Side-chain substitutions in a minibinder against a BrnT family toxin

The binder covers a surface formed mainly by the N-terminal strand and neighbouring helices of its target, a BrnT family toxin from Polynucleobacter tropicus. The 63-residue minibinder pairs its own strand with that target strand and lays its first helix across the adjoining helical surface. All structures and outcomes are computed rather than measured, so every effect on binding is a prediction.

Target sequence: MDFEWDLAKSNACRNSRNFDFAYVIAIFVDPTLLVEHDQRWDYGEERFRALGIVEGKVYVVVFTRRDKAIRIISARRANGMEVKRYEKNSSSQR

Starting binder sequence: QPEEILRVRIPAGMSRRFLRRLIRGLQEMEAEGYSPDAMERFFAAMLALIEREEAEEEEEEQQ

Computed backbone of the complex, before any changes:
């Protein structure tokens, strides 16, 4: 699975949120990853939201597909409602 | 100004422990000012080392 991202955006995330995009690519090896279509179509391309866990914390990663690669656009910690949605999904898949 | 895009390949089934090890190395290179091309080359080399170590561990477990 191929991943790519803009280094400046990853650095901005690190400076403001205390983690970078490299750290959160680990959600994509989460067997209970929750992927949702992002309905904001102003981007000119389809975007998706992935909810997944790294080191016991749930993250939200916005990404798009570029050929066969996953292009990471943004990342943040999941809020309480998103954590509950992630947990409900992981229970349903077991 | 052109975007600096970093690209990495993660094999299916890679353990979270080894992935964290790869990510730490990448972050250290970025902090030392390495170019994206150099970072990508080191990431691929480190991945090859980790895949070799995982294959050796699996052989030992199959006794």
């Amino acid at each position: 699975m191929d991943f790519e991202w803009d280094l400046a955006k990853s650095n901005a995330c690190r400076n403001s949120r205390n983690f970078d995009f490299a750290y959160v690519i680990a959600i994509f090896v989460d067997p209970t990853l929750l992927v949702e279509h992002d309905q904001r179509w102003d981007y000119g391309e389809e975007r998706f939201r992935a909810l997944g866990i790294v080191e016991g914390k749930v993250y939200v990663v916005v990404f798009t597909r570029r050929d066969k690669a996953i292009r990471i656009i943004s990342a943040r910690r999941a809020n309480g409602m998103e954590v509950k949605r992630y947990e409900k999904n992981s229970s349903s898949q077991r | 100004q052109p975007e600096e895009i970093l690209r990495v390949r993660i094999p299916a089934g890679m353990s979270r422990r080894f992935l964290r090890r790869l990510i730490r190395g990448l972050q250290e290179m970025e902090a030392e000012g390495y170019s994206p091309d150099a970072m990508e080359r080191f990431f691929a080399a480190m991945l090859a080392l980790i895949e070799r170590e995982e294959a050796e561990e699996e052989e030992e477990e199959q006794q």

Each round is compared with the parent sequence, meaning the best design up to that point. Residues belong to the binder unless identified as the target's.

1. I10T+L26H is predicted to harm binding. In the parent, I10 on the strand forms a backbone hydrogen bond with target M1 and rests against target F3 and I25, while L26 in the first helix grazes target A22. The variant cannot be placed reliably on the target. Greater polarity beside these nonpolar residues is a plausible cause, though either substitution could be responsible.

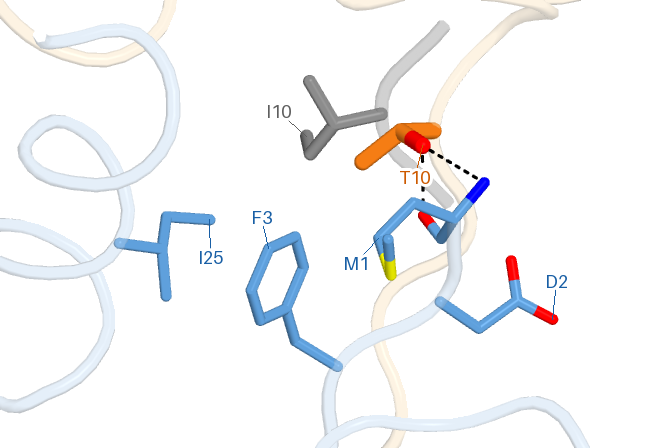
I10T beside target M1, D2, F3 and I25, with the old side chain in gray, the new one in orange and target residues in blue. Dashes in these pictures mark polar contacts in a single prediction; a bond that most other predictions lack is treated as absent in the text.

2. The R7Y+I23V variant has a lower estimated affinity than the parent sequence. Strand residue R7 forms a salt bridge with target E4, and I23 in the first helix lies against target A22 and Y23. The new contacts are uncertain, but tyrosine lacks the charge for that bridge and valine has a shorter reach, so both sites may suffer.

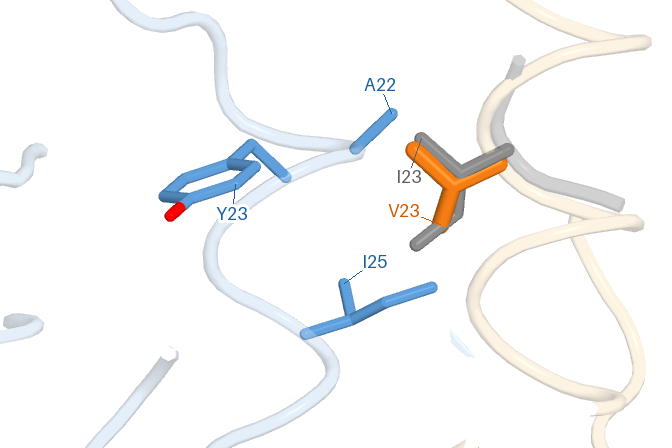
I23V with target A22, Y23 and I25.

3. L6Y+R16K underperforms the parent sequence in predicted binding. L6 pairs with the backbone of target W5 and nestles against target W5 and L7, whereas R16 in the first helix only brushes target V29. No dependable arrangement emerges for the variant. A bulky tyrosine may fit poorly on the strand, although its effect is not isolated.

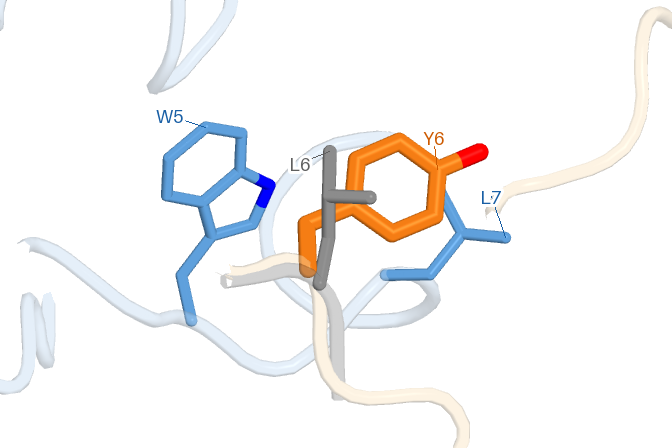
L6Y with target W5 and L7.

4. With L19P+E30R in the binder, modelled binding worsens. Both positions are in the first helix, where L19 contacts target A26 and V29, and E30 forms a salt bridge with target R14 while lying near target D20. The variant's position is unresolved. Proline could disrupt the helix, and arginine could turn attraction to target R14 into repulsion.

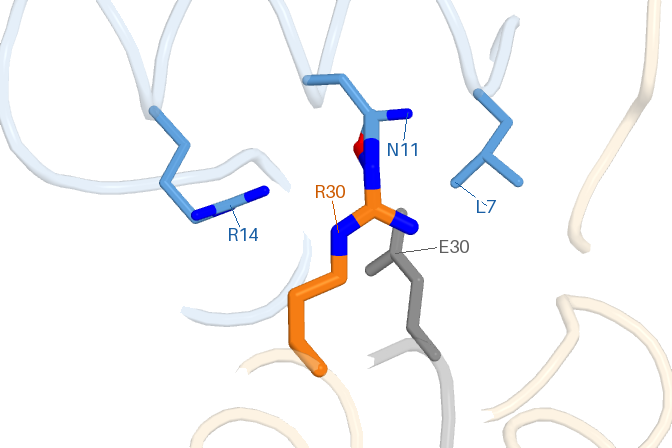
E30R with target L7, N11 and R14.

5. Q27E+E30R is expected to be detrimental to binding. Q27, in the first helix, hydrogen bonds to target D20, one turn from the bridge between E30 and target R14. The modelled complex is unreliable, but in the parent's geometry each substitution would bring like charges together, which may explain the decline.

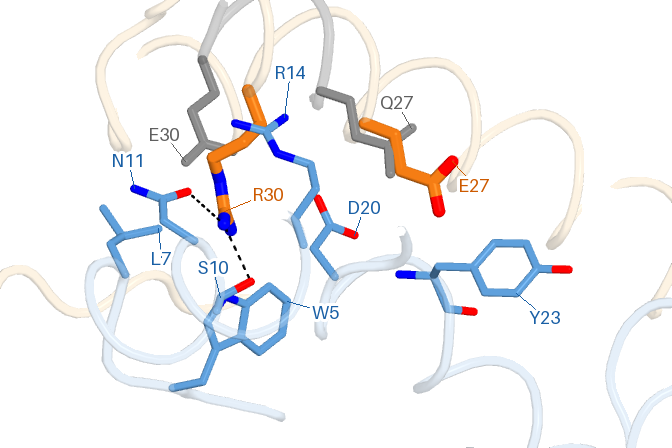
Q27E+E30R with target W5, L7, S10, N11, R14, D20 and Y23.

6. For R7H+I10M, estimated affinity falls below that of the parent sequence. The variant has no well-defined binding position. Histidine is mostly neutral and probably a poor replacement in the salt bridge to target E4, while flexible methionine may fit target F3 and I25 less snugly than the strand-favoring isoleucine.

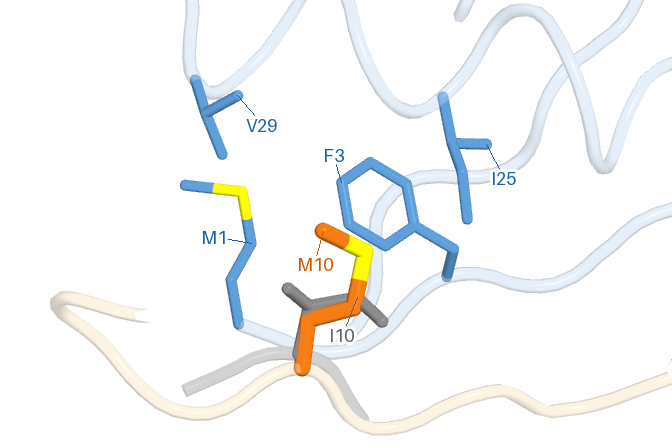
I10M with target M1, F3, I25 and V29.

7. V8I+E30R trails the parent sequence in computed binding. V8 sits mid-strand, hydrogen bonded to the backbone of target F3 and leaning on target W5, and the variant's contacts cannot be established. E30R has now fared worse with three different partners, which casts suspicion on the charge reversal and leaves the effect of the larger isoleucine open.

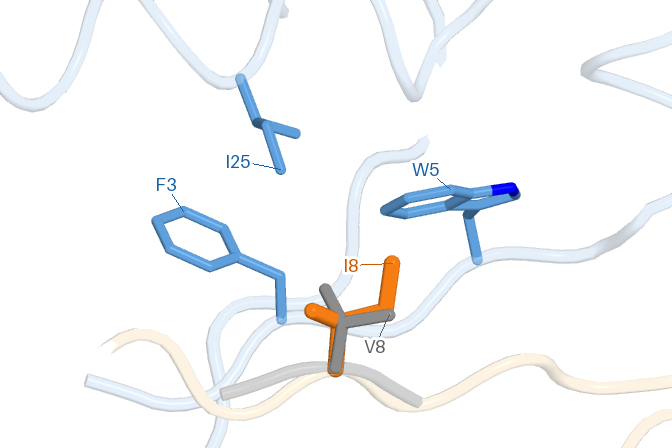
V8I with target F3, W5 and I25.

8. With L26A+Q27E, predicted binding weakens. Alanine removes most of a side chain that lightly touches target A22, and glutamate replaces the amide that hydrogen bonds to target D20. Repulsion between the two acids would fit both this round and round 5, but there is no trustworthy model of the complex to confirm it.

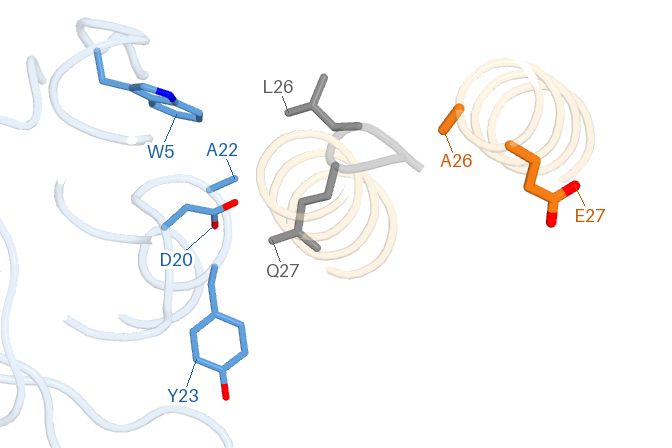
L26A+Q27E superimposed on the parent's pose, with target W5, D20, A22 and Y23.

9. I5A+R20E is computed to impair binding. I5 on the strand lies across target E4, W5 and D6, and R20 in the first helix forms a salt bridge with target E55. How the variant sits is unclear. Lost packing from the small alanine, the reversed charge at position 20, or both could account for the result.

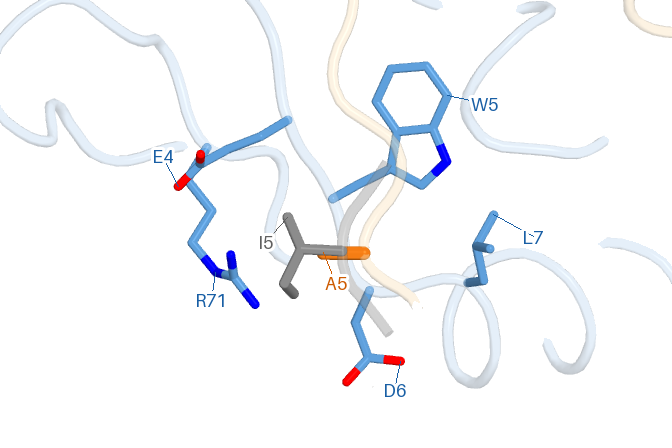
I5A with target E4, W5, D6, L7 and R71.

10. The estimated affinity of L6I+R9S is close to that of the parent sequence. I6 keeps the backbone hydrogen bond and packing with target W5 but loses target L7, and S9 hydrogen bonds to target D2, against which R9 rested. Elsewhere, I23 gains contact with target A26, while packing is lost between I10 and target I25 and between R20 and target E55. Gains and losses may cancel. The starting design remains the parent.

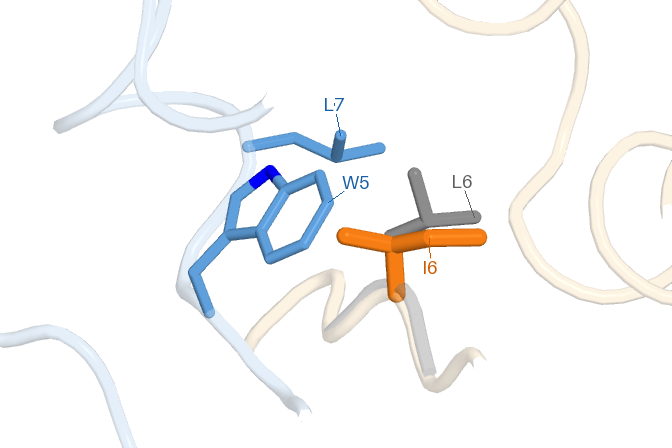
L6I with target W5 and L7.

11. E4L+M14Y falls short of the parent sequence in predicted binding. Both are loop positions: E4 makes a backbone hydrogen bond with target L7, and M14 skims target V29. The variant cannot be positioned with confidence, and the old contacts do not explain the loss, since leucine could make the same backbone bond.

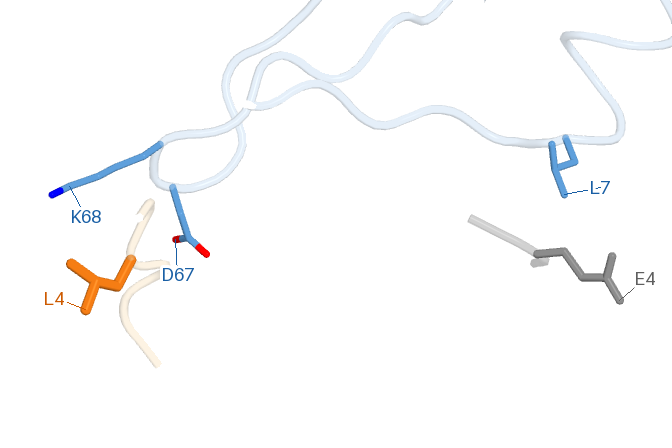
E4L superimposed on the parent's pose, with target L7, D67 and K68.

12. With E4Q+F18H, modelled binding improves greatly. Q4 retains the backbone hydrogen bond with target L7 and now also packs against that residue. Position 18, in the first helix, has no consistent target contact before or after. I10 loses contact with target I25, and R20 loses both its packing and its salt bridge with target E55. A neutral, polar glutamine may suit the loop, but the contacts hardly explain so large a gain, and H18 could contribute indirectly. Both substitutions are carried forward.

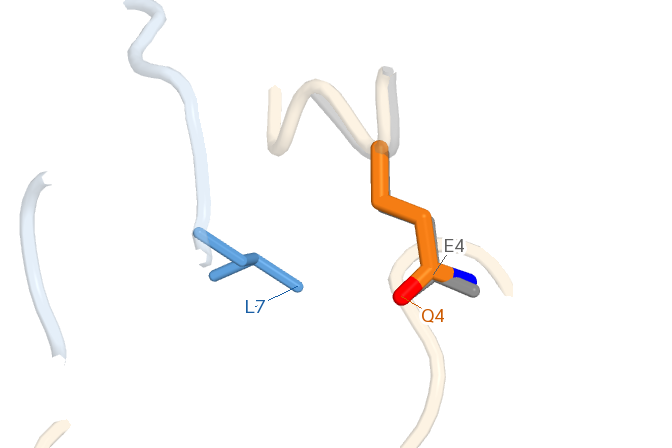
E4Q with target L7.

13. A12E+Y34L is predicted to benefit binding. Both positions lie in loops at the edge of the interface. A12 has no lasting target contact, whereas E12 just reaches target M1, and residue 34 makes only marginal contact with target L7 as either tyrosine or leucine. These small differences leave the gain unexplained. Both substitutions join the parent sequence.

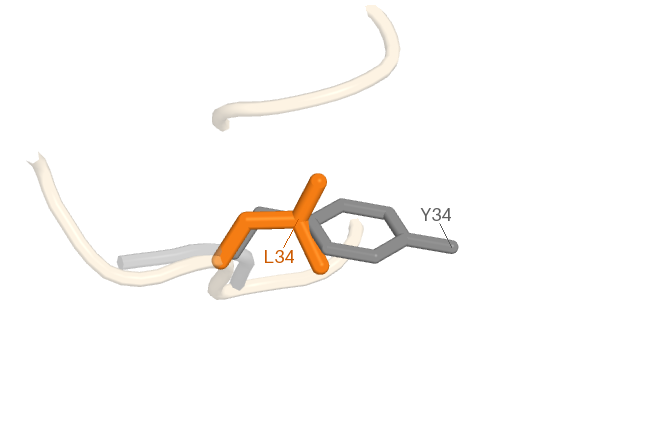
Y34L, with no target residue near enough to be drawn.

14. The L19I+P36V variant is estimated to bind less tightly than the parent sequence. Residue 19 still contacts target V29, and residue 36, in the second helix, still contacts target L7, so the contacts offer no explanation. One possibility is that the beta-branched replacements suit these helical positions less well.

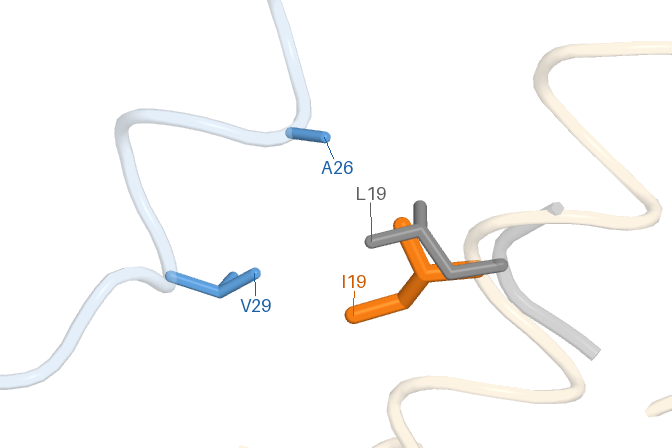
L19I with target A26 and V29.

15. I10N+E30W underperforms the parent sequence by a wide margin in predicted binding. In this parent, I10 pairs with the backbone of target M1 and lies against target F3. E30 now rests on target L7 and hydrogen bonds to target S10, still near target D20. The variant yields no reliable complex. Asparagine probably gives up nonpolar packing, and tryptophan may be too bulky for the glutamate's site.

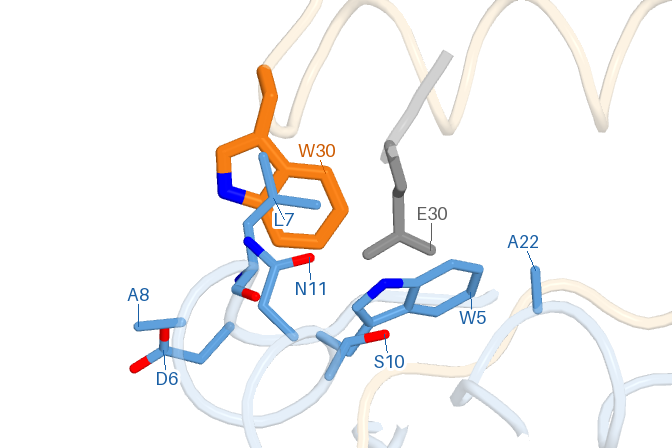
E30W superimposed on the parent's pose, with target W5, D6, L7, A8, S10, N11 and A22.

16. With E3S+E30D, computed binding worsens. Loop residue E3 forms a salt bridge with target R71 despite the nearby acid of target D6, whereas S3 merely grazes target D6. The shorter D30 loses the hydrogen bond to target S10 and only brushes target L7 and N11. L19 gains contact with target A26, and I23 shifts from target A26 to target A22. The lost polar interactions appear to outweigh any relief from like-charge repulsion.

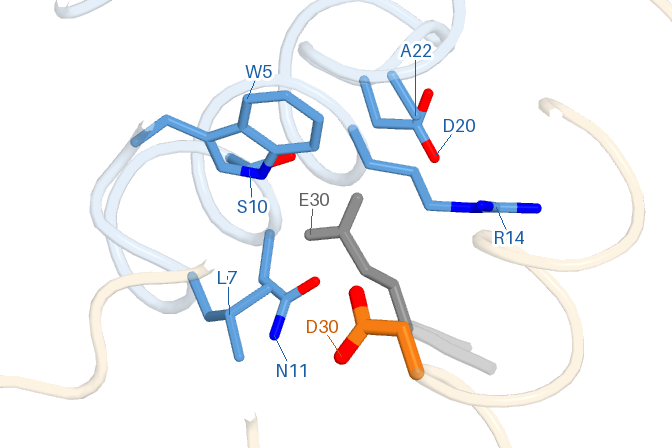
E30D with target W5, L7, S10, N11, R14, D20 and A22.

17. L26I+Q27Y is predicted to be very harmful to binding. Residue 26 sits against target A22 in both parent and variant. Y27 lies against target R14 and D20 but lacks the hydrogen bond that Q27 makes to the latter. E30 gains a hydrogen bond to target W5, and R7 no longer packs against target E4. Replacing a hydrogen-bonded amide with a large ring may be costly, though isoleucine could also strain the helix.

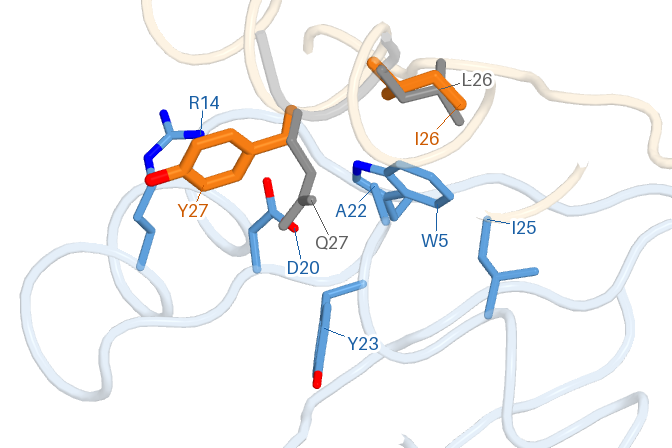
L26I+Q27Y with target W5, R14, D20, A22, Y23 and I25.

The best design overall is the one from round 13, carrying E4Q+A12E+F18H+Y34L. It is predicted to bind far better than the starting design, and its interface is modelled with confidence.

Final binder sequence: QPEQILRVRIPEGMSRRHLRRLIRGLQEMEAEGLSPDAMERFFAAMLALIEREEAEEEEEEQQ

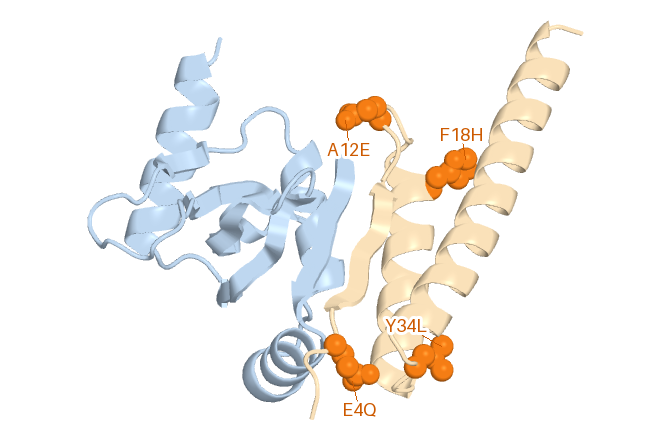
The whole final complex, with the target in pale blue, the binder in pale orange and side chains that differ from the start as orange spheres.

For this target, the predictions favor a binder that pairs with the N-terminal strand, with backbone hydrogen bonds from positions 4, 6, 8 and 10 to target L7, W5, F3 and M1, respectively. Branched aliphatic side chains at 5, 6, 8 and 10 supply the packing, and E3, R7 and R9 complement the charges of target R71, E4 and D2. Isoleucine at 6 together with serine at 9 is tolerated. The predicted gains come outside this strand, from Q4 with H18 and from E12 with L34, and neither can be assigned to a single residue.

Along the helices, the favored design places nonpolar L19, I23 and L26 against target V29, A26 and A22, and P36 and M39 against target L7. It keeps glutamine at 27 to hydrogen bond with target D20, and glutamate at 30 to reach target S10. Because every substitution comes paired with another, the cautions are provisional. The predictions favor avoiding polar residues or methionine at 10, loss of the positive charge at 7, proline within the first helix, an acid or a large ring at 27, and a positive, bulky or shortened side chain at 30.